Side-chain replacements in a minibinder against a PilT domain protein

The starting design was a helical minibinder of 92 residues, modelled in complex with a PilT protein domain protein from Nostocales.

Target sequence: MLRAVADTHAVIWYIFGDSRLSTTAQNTIAQIASSGDQVAFSSITLAEIVYLSEKGRISPLTLERLLASVDTTDSLLLEVPFTRHIAEITDEY

Starting binder sequence: SLSEKMLELAARFLSLLSELRMAAFEKEDDEALEIFDKFYKKYGGLVITSEDLIDFIKEFIEAFEGIDPELISELKKLLEEVEEEKKKEAAQ

Co-folded model of the target and the binder:
Amino acid sequence: MLRAVADTHAVIWYIFGDSRLSTTAQNTIAQIASSGDQVAFSSITLAEIVYLSEKGRISPLTLERLLASVDTTDSLLLEVPFTRHIAEITDEY
Amino acid sequence: SLSEKMLELAARFLSLLSELRMAAFEKEDDEALEIFDKFYKKYGGLVITSEDLIDFIKEFIEAFEGIDPELISELKKLLEEVEEEKKKEAAQ
């Protein structure tokens, strides 16, 4: 069951265990994970990660790590495409 | 749990924030970037309930008051949609 929606920075900081992710957010995500539930993120997070990586603001491994996480069975993180038209436009990526 | 429509609205809000954050980086608008950082520290970047979504949107409107009137207009429109959807769900 989806229990929350996370923005890009929460996703990045979570997958790298970055202390900039607040204790409250860490505890909330841990609680959702222990229940077998999920945290969604928008497909635009992938575009923002590419942007931040190109600017040298985050690890160039970030996209690969996120995609590997969502490809696993029972993944905590779930990519949700909230617009079908946007998905068609971004086919070039 | 959030309804399918509320999930869509929450994603629209966070997508708008993502675009605005990237624009603030491009313009090197440190004041705007500090506002995003402050809100992230308070809310953790998570939307759990419709009440969370409403609170986030309202706080962003107040924080960006006088900085970006087009942003404020978009956020107020989004807030109206969220409040209407919450009202519809309560009436059912």

The binder laid its first helix across the target. L7, A10 and L14 covered the target's N-terminal segment, S15 hydrogen-bonded to target S42, and R21 formed salt bridges with target D7 and E48. Farther along, M22, F25 and E26 gathered around target Y51. Y40 in the second helix rested on target W13 and L21, and the following loop made backbone hydrogen bonds to target V5 and D7.

All structures and changes in binding described here were computed, and none was measured. Each candidate was made from and compared with the best design so far, called the parent. Residues belong to the binder unless identified as the target's.

1. A11->V was predicted to stabilize the complex greatly. In the first helix, alanine had only grazed target F82, whereas valine packed against target S42 and V80, both on strands. Its branched side chain probably filled space that a methyl group had left empty. This candidate became the parent.

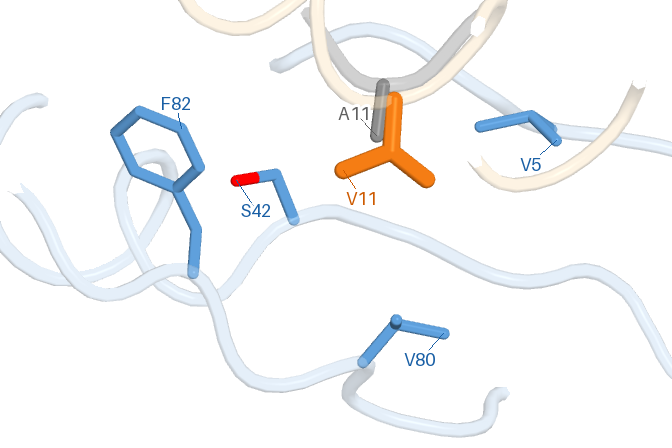
A11->V beside target V5, S42, V80 and F82, with the old side chain in gray, the new one in orange and target residues in blue. Here and below, any dashes link polar atoms that lie close in one sampled model; a bond that most other predictions lack is treated as absent in the text.

2. With L2->M and K41->Q together, the modelled interaction got stronger. Near the N-terminus, leucine had made no lasting contact, but methionine lay along target R3, A4 and V5 and formed a backbone hydrogen bond with target L2. Position 41, in the second helix, stayed clear of the target. Nearby, Y43 and G44 gained hydrogen bonds to target S22, although some contacts with target D7 disappeared. Methionine was the more obvious contributor, but the effects were not separated, and both replacements were carried forward.

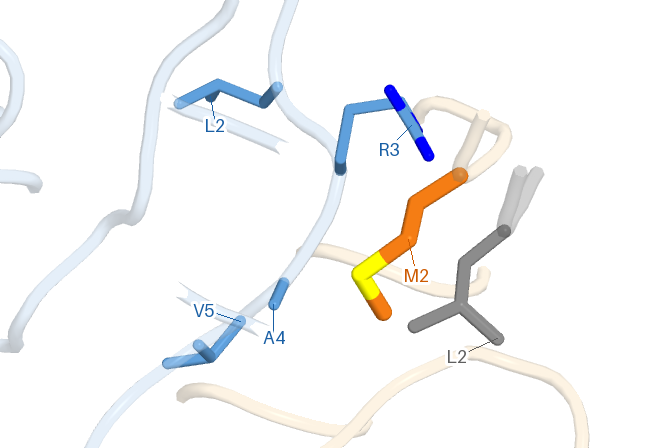
L2->M with target L2, R3, A4 and V5.

3. G44->F was predicted to be severely damaging. This loop position kept its backbone hydrogen bond to target S22 and added packing there, while F25 lost touch with target L52. These small changes hardly accounted for the outcome. The loop may have needed a backbone shape easily adopted by glycine, or lacked room for a ring.

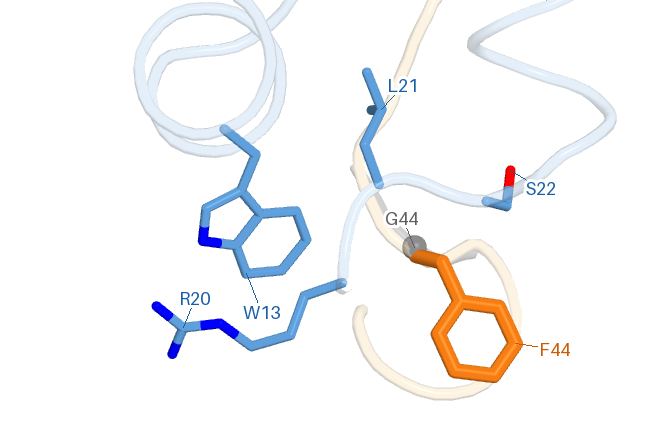
G44->F near target W13, R20, L21 and S22.

4. M2->H weakened the modelled interaction. Histidine kept none of methionine's contacts with the target's N-terminal segment, and the binder shifted, losing the hydrogen bonds from Y43 and G44 to target S22. A flexible, nonpolar chain apparently suited this site better than a polar ring.

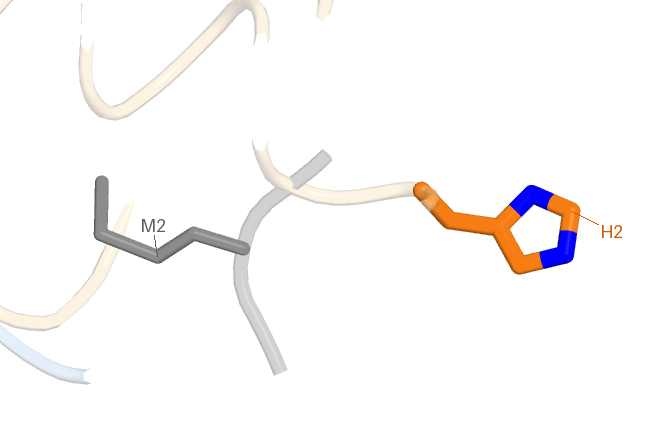
M2->H, with the old binder laid onto the new pose and no target residue close enough to be drawn.

5. The pair M2->W and V47->T was predicted to destabilize the complex greatly. Tryptophan still touched target L2, R3 and V5, but the backbone-to-backbone bond with target L2 was gone. In the loop, valine had packed against A25, T28 and I29 on a target helix; threonine gave up that packing and made a backbone bond to target V5. Either the bulky ring or the loss of a nonpolar patch could have been responsible.

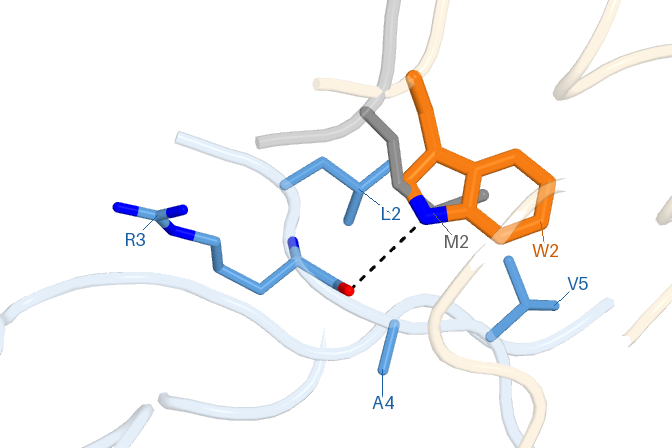
M2->W against target L2, R3, A4 and V5.

6. I48->L made the modelled interaction weaker. Both residues joined this loop position to target V5 through a backbone hydrogen bond, so the contacts offered no explanation.

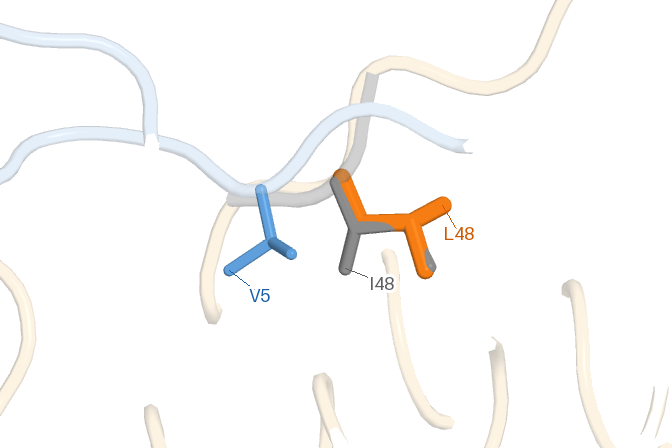
I48->L next to target V5.

7. E19->I left the modelled interaction essentially unchanged. Glutamate in the first helix had packed against target I44, and isoleucine reached target T90 as well. A nonpolar residue seemed to fit here, but the extra contact brought no clear predicted gain, and the parent was retained.

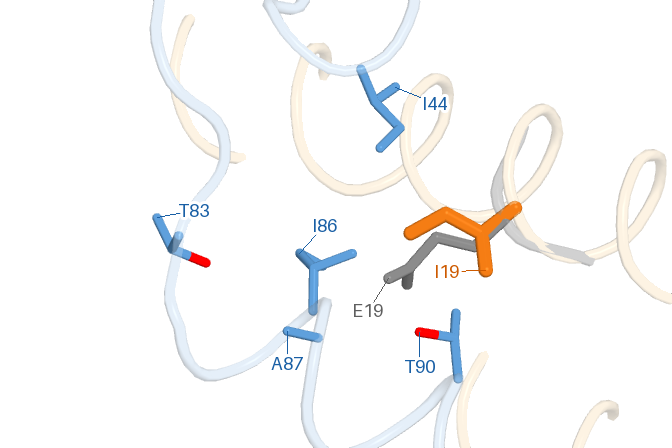
E19->I among target I44, I86, A87 and T90.

8. Combining S1->H with R12->Q was predicted to be damaging. The terminal serine had rested on target M1, whereas histidine only brushed the target's first residues. In the first helix, arginine had scarcely reached target T83, and glutamine packed against target I86. The looser terminus may have outweighed that gain, but neither replacement was tested alone.

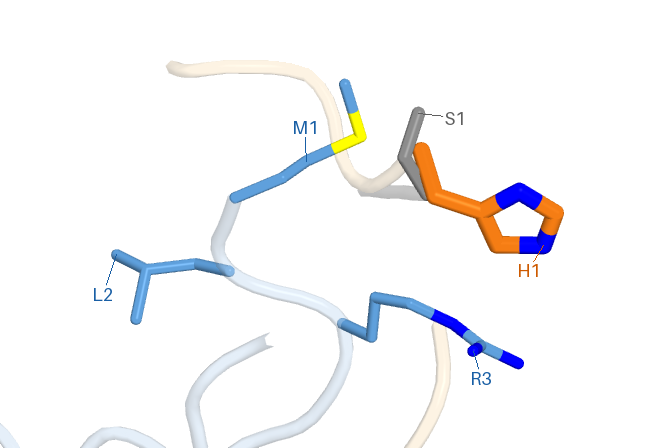
S1->H near target M1, L2 and R3.

9. E19->L with Y40->V was predicted to be advantageous. Leucine extended the contact with target I44 to target I86 and T90, placing a hydrocarbon side chain on a largely nonpolar surface. Tyrosine had by then been resting on target D7, whereas valine packed against target H9 and W13. S18 also gained a hydrogen bond to target T8. Since isoleucine at position 19 had been neutral, the benefit could have come from leucine's shape, from valine, or from both. The pair entered the parent.

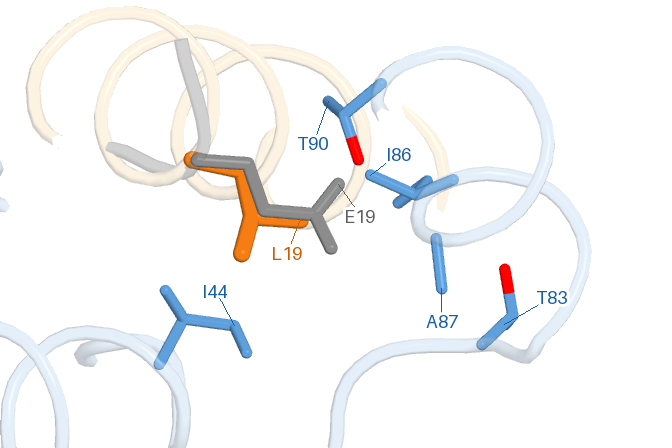
E19->L among target I44, I86, A87 and T90.

10. I48->Q was predicted to be tolerated, without benefit. The loop traded its backbone bond to target V5 for packing on target T28. M2 lost part of its hold on the target's N-terminus, while R21 and G45 regained bonds to target D7. These exchanges may have balanced, and the parent stood.

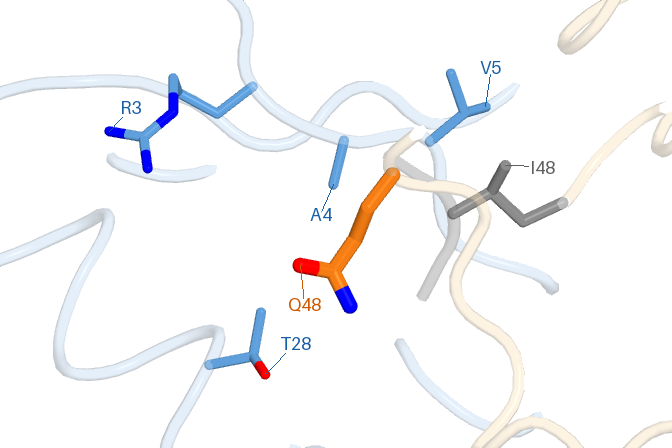
I48->Q with target R3, A4, V5 and T28.

11. R12->K made no appreciable difference to predicted binding. Arginine had leaned on target I86, and lysine kept the positive charge but found no stable partner. That contact apparently contributed little, and arginine stayed.

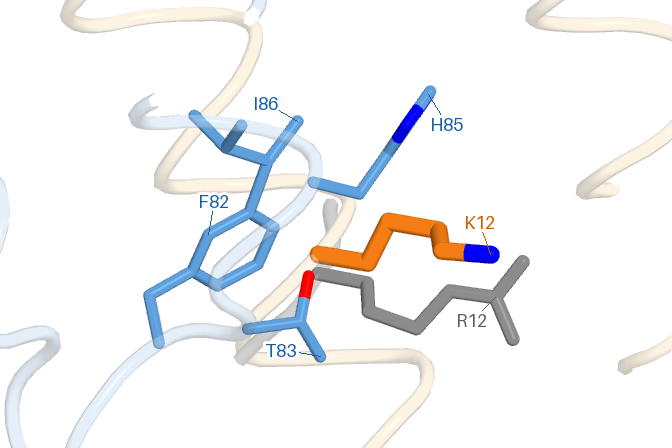
R12->K near target F82, T83, H85 and I86.

12. K5->R together with R12->K was also neutral in the model and was not kept. Position 5 in the first helix touched the target in neither form, and K12 now lay against target F82 instead of I86. Contacts with target I89, T90 and Y93 were lost elsewhere, suggesting some latitude at this edge of the interface.

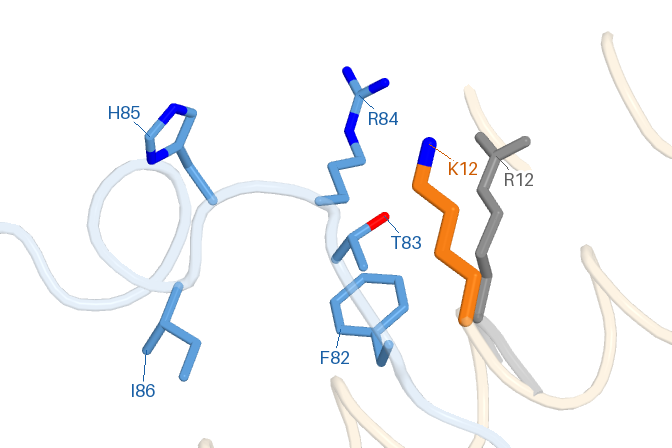
R12->K beside target F82, T83, R84, H85 and I86.

13. F36->Y and E81->L were predicted to be tolerated, with no gain over the parent. The positions lay in the second and fourth helices, and neither engaged the target before or after. As in candidate 10, contacts faded at the N-terminus and returned at target D7, so that exchange did not require a replacement at the interface.

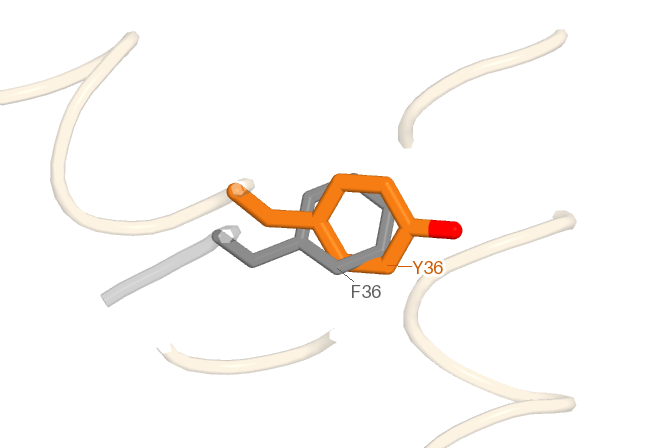
F36->Y, with no target residue near enough to be drawn.

14. After V11->T, the modelled interaction was about as strong as before. Valine had touched target V5, S42 and V80, while threonine held only S42. The two side chains have nearly the same branched shape, so filling the space may have mattered more than being wholly nonpolar. Valine was retained.

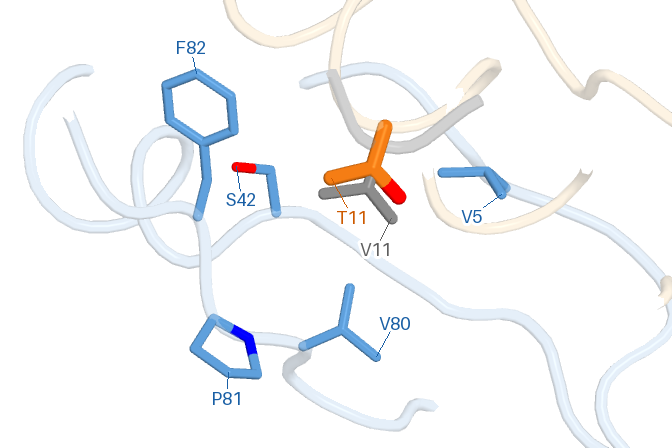
V11->T with target V5, S42, V80 and F82.

15. I48->K neither stabilized nor destabilized the modelled complex appreciably, and it was not adopted. Like glutamine, lysine packed on target T28 and gave up the backbone bond to target V5, with a similar exchange of N-terminal contacts for bonds to target D7. This position thus accepted long polar side chains, although the poorer result with leucine remained unexplained.

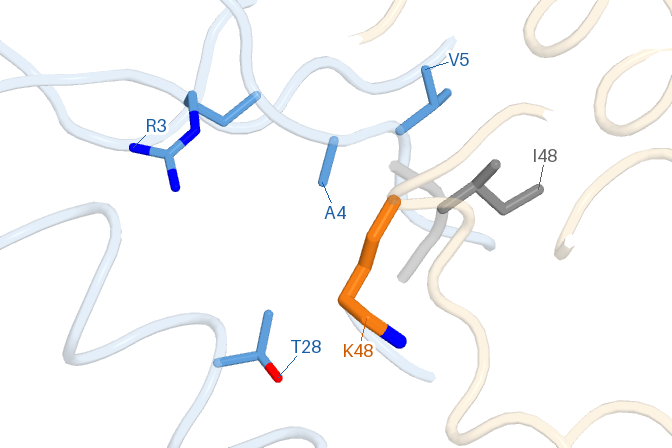
I48->K with target R3, A4, V5 and T28.

16. S15->R with A32->K was predicted to be tolerated but offered no advantage. Arginine lost serine's hydrogen bond to target S42 and packed on target I44 and F82. In the second helix, alanine had skimmed target Y93, and lysine made no lasting contact. The binder shifted, and new hydrogen bonds from E8 to target H85 and I86 perhaps compensated for the losses. The parent remained in place.

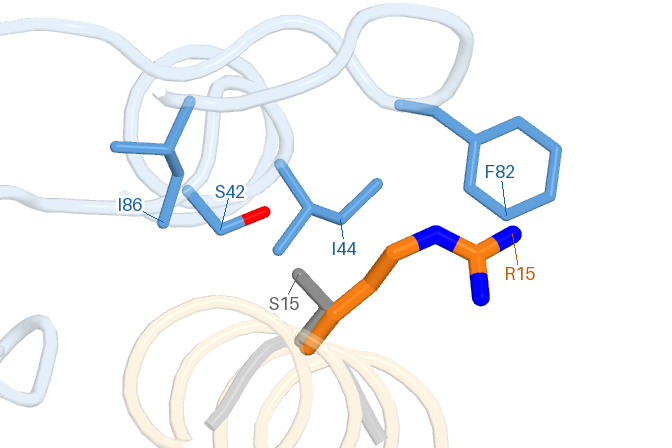
S15->R among target S42, I44, F82 and I86.

17. R21->H and V40->L left predicted binding much the same and were not carried forward. Histidine barely reached target H9 and E48, forfeiting arginine's salt bridge to the latter, while leucine covered target H9 and W13 as valine had. The salt bridge therefore seemed dispensable, unless leucine had offset its loss.

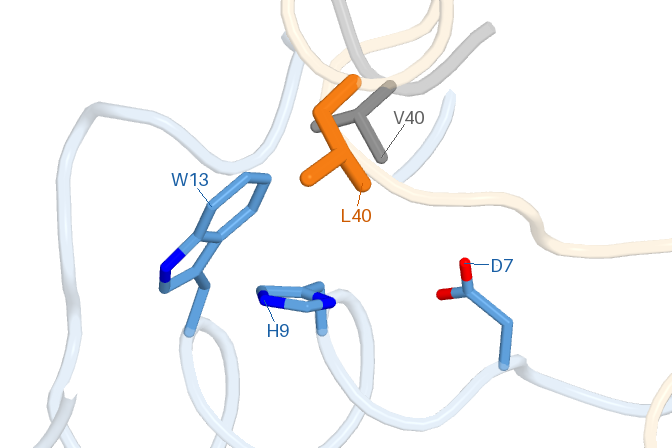
V40->L against target D7, H9 and W13.

18. With S1->G and M2->I, the modelled interaction got weaker. Glycine lost the contact with target M1, and isoleucine merely grazed target L2 where methionine had lain along the strand. Packing on target I86, T90 and Y51 also decreased. The result fitted a preference for unbranched methionine, though glycine could have shared the responsibility.

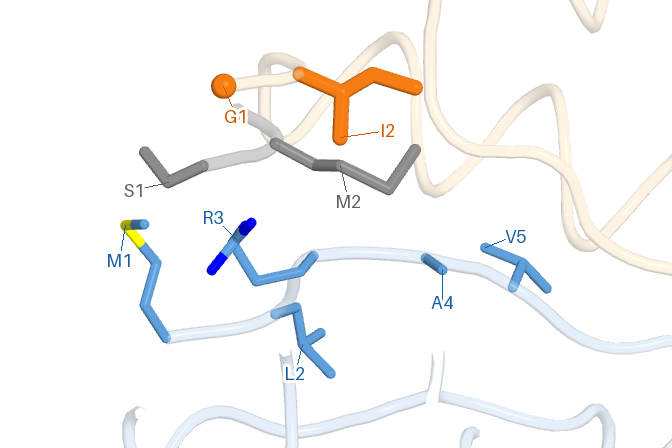
M2->I and S1->G beside target M1, L2, R3, A4 and V5.

19. F25->W was predicted to be tolerated. Near the end of the first helix, tryptophan preserved phenylalanine's packing on target Y51 and R57 and added target L52. There was apparently room for the larger ring, but no clear gain, so phenylalanine stayed.

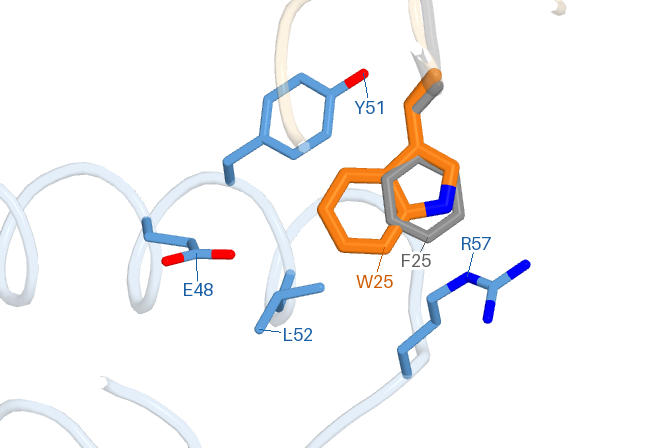
F25->W with target E48, Y51, L52 and R57.

The best design overall was candidate 9, carrying L2->M, A11->V, E19->L, Y40->V and K41->Q. Its modelled interaction was much stronger than that of the starting design, and its interface was predicted with confidence.

Final binder sequence: SMSEKMLELAVRFLSLLSLLRMAAFEKEDDEALEIFDKFVQKYGGLVITSEDLIDFIKEFIEAFEGIDPELISELKKLLEEVEEEKKKEAAQ

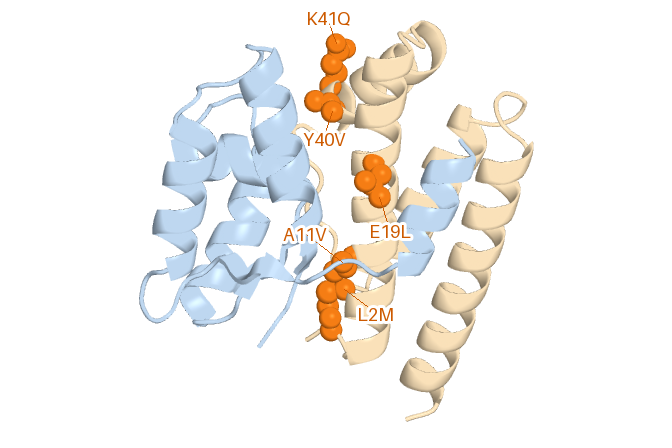
The whole final complex, with the target in pale blue, the binder in pale orange and side chains that differ from the start as orange spheres.

For this target, the predictions favored a long helix with closely fitted side chains. The clearest preference was for a small branched residue, valine or threonine, at position 11 beside target S42. Methionine was favored at position 2, along the target's N-terminal strand. Leucine at 19, over target I44, I86 and T90, was favored in combination with an aliphatic residue at 40, against target H9 and W13. An aromatic ring at 25 suited target Y51 and R57, and hydrogen bonds from S18 and E26 accompanied this packing. The loop fared best with glycine at 44 beside target S22 and with valine kept at 47 on the target helix, although valine's role was never isolated.

The predictions argued against phenylalanine at 44, histidine at 2 and leucine at 48. With less certainty, they also disfavored tryptophan or isoleucine at 2, threonine at 47 and replacing the terminal serine. Positions 12, 15 and 21 appeared more permissive, and an added contact was not by itself a sign of stronger predicted binding.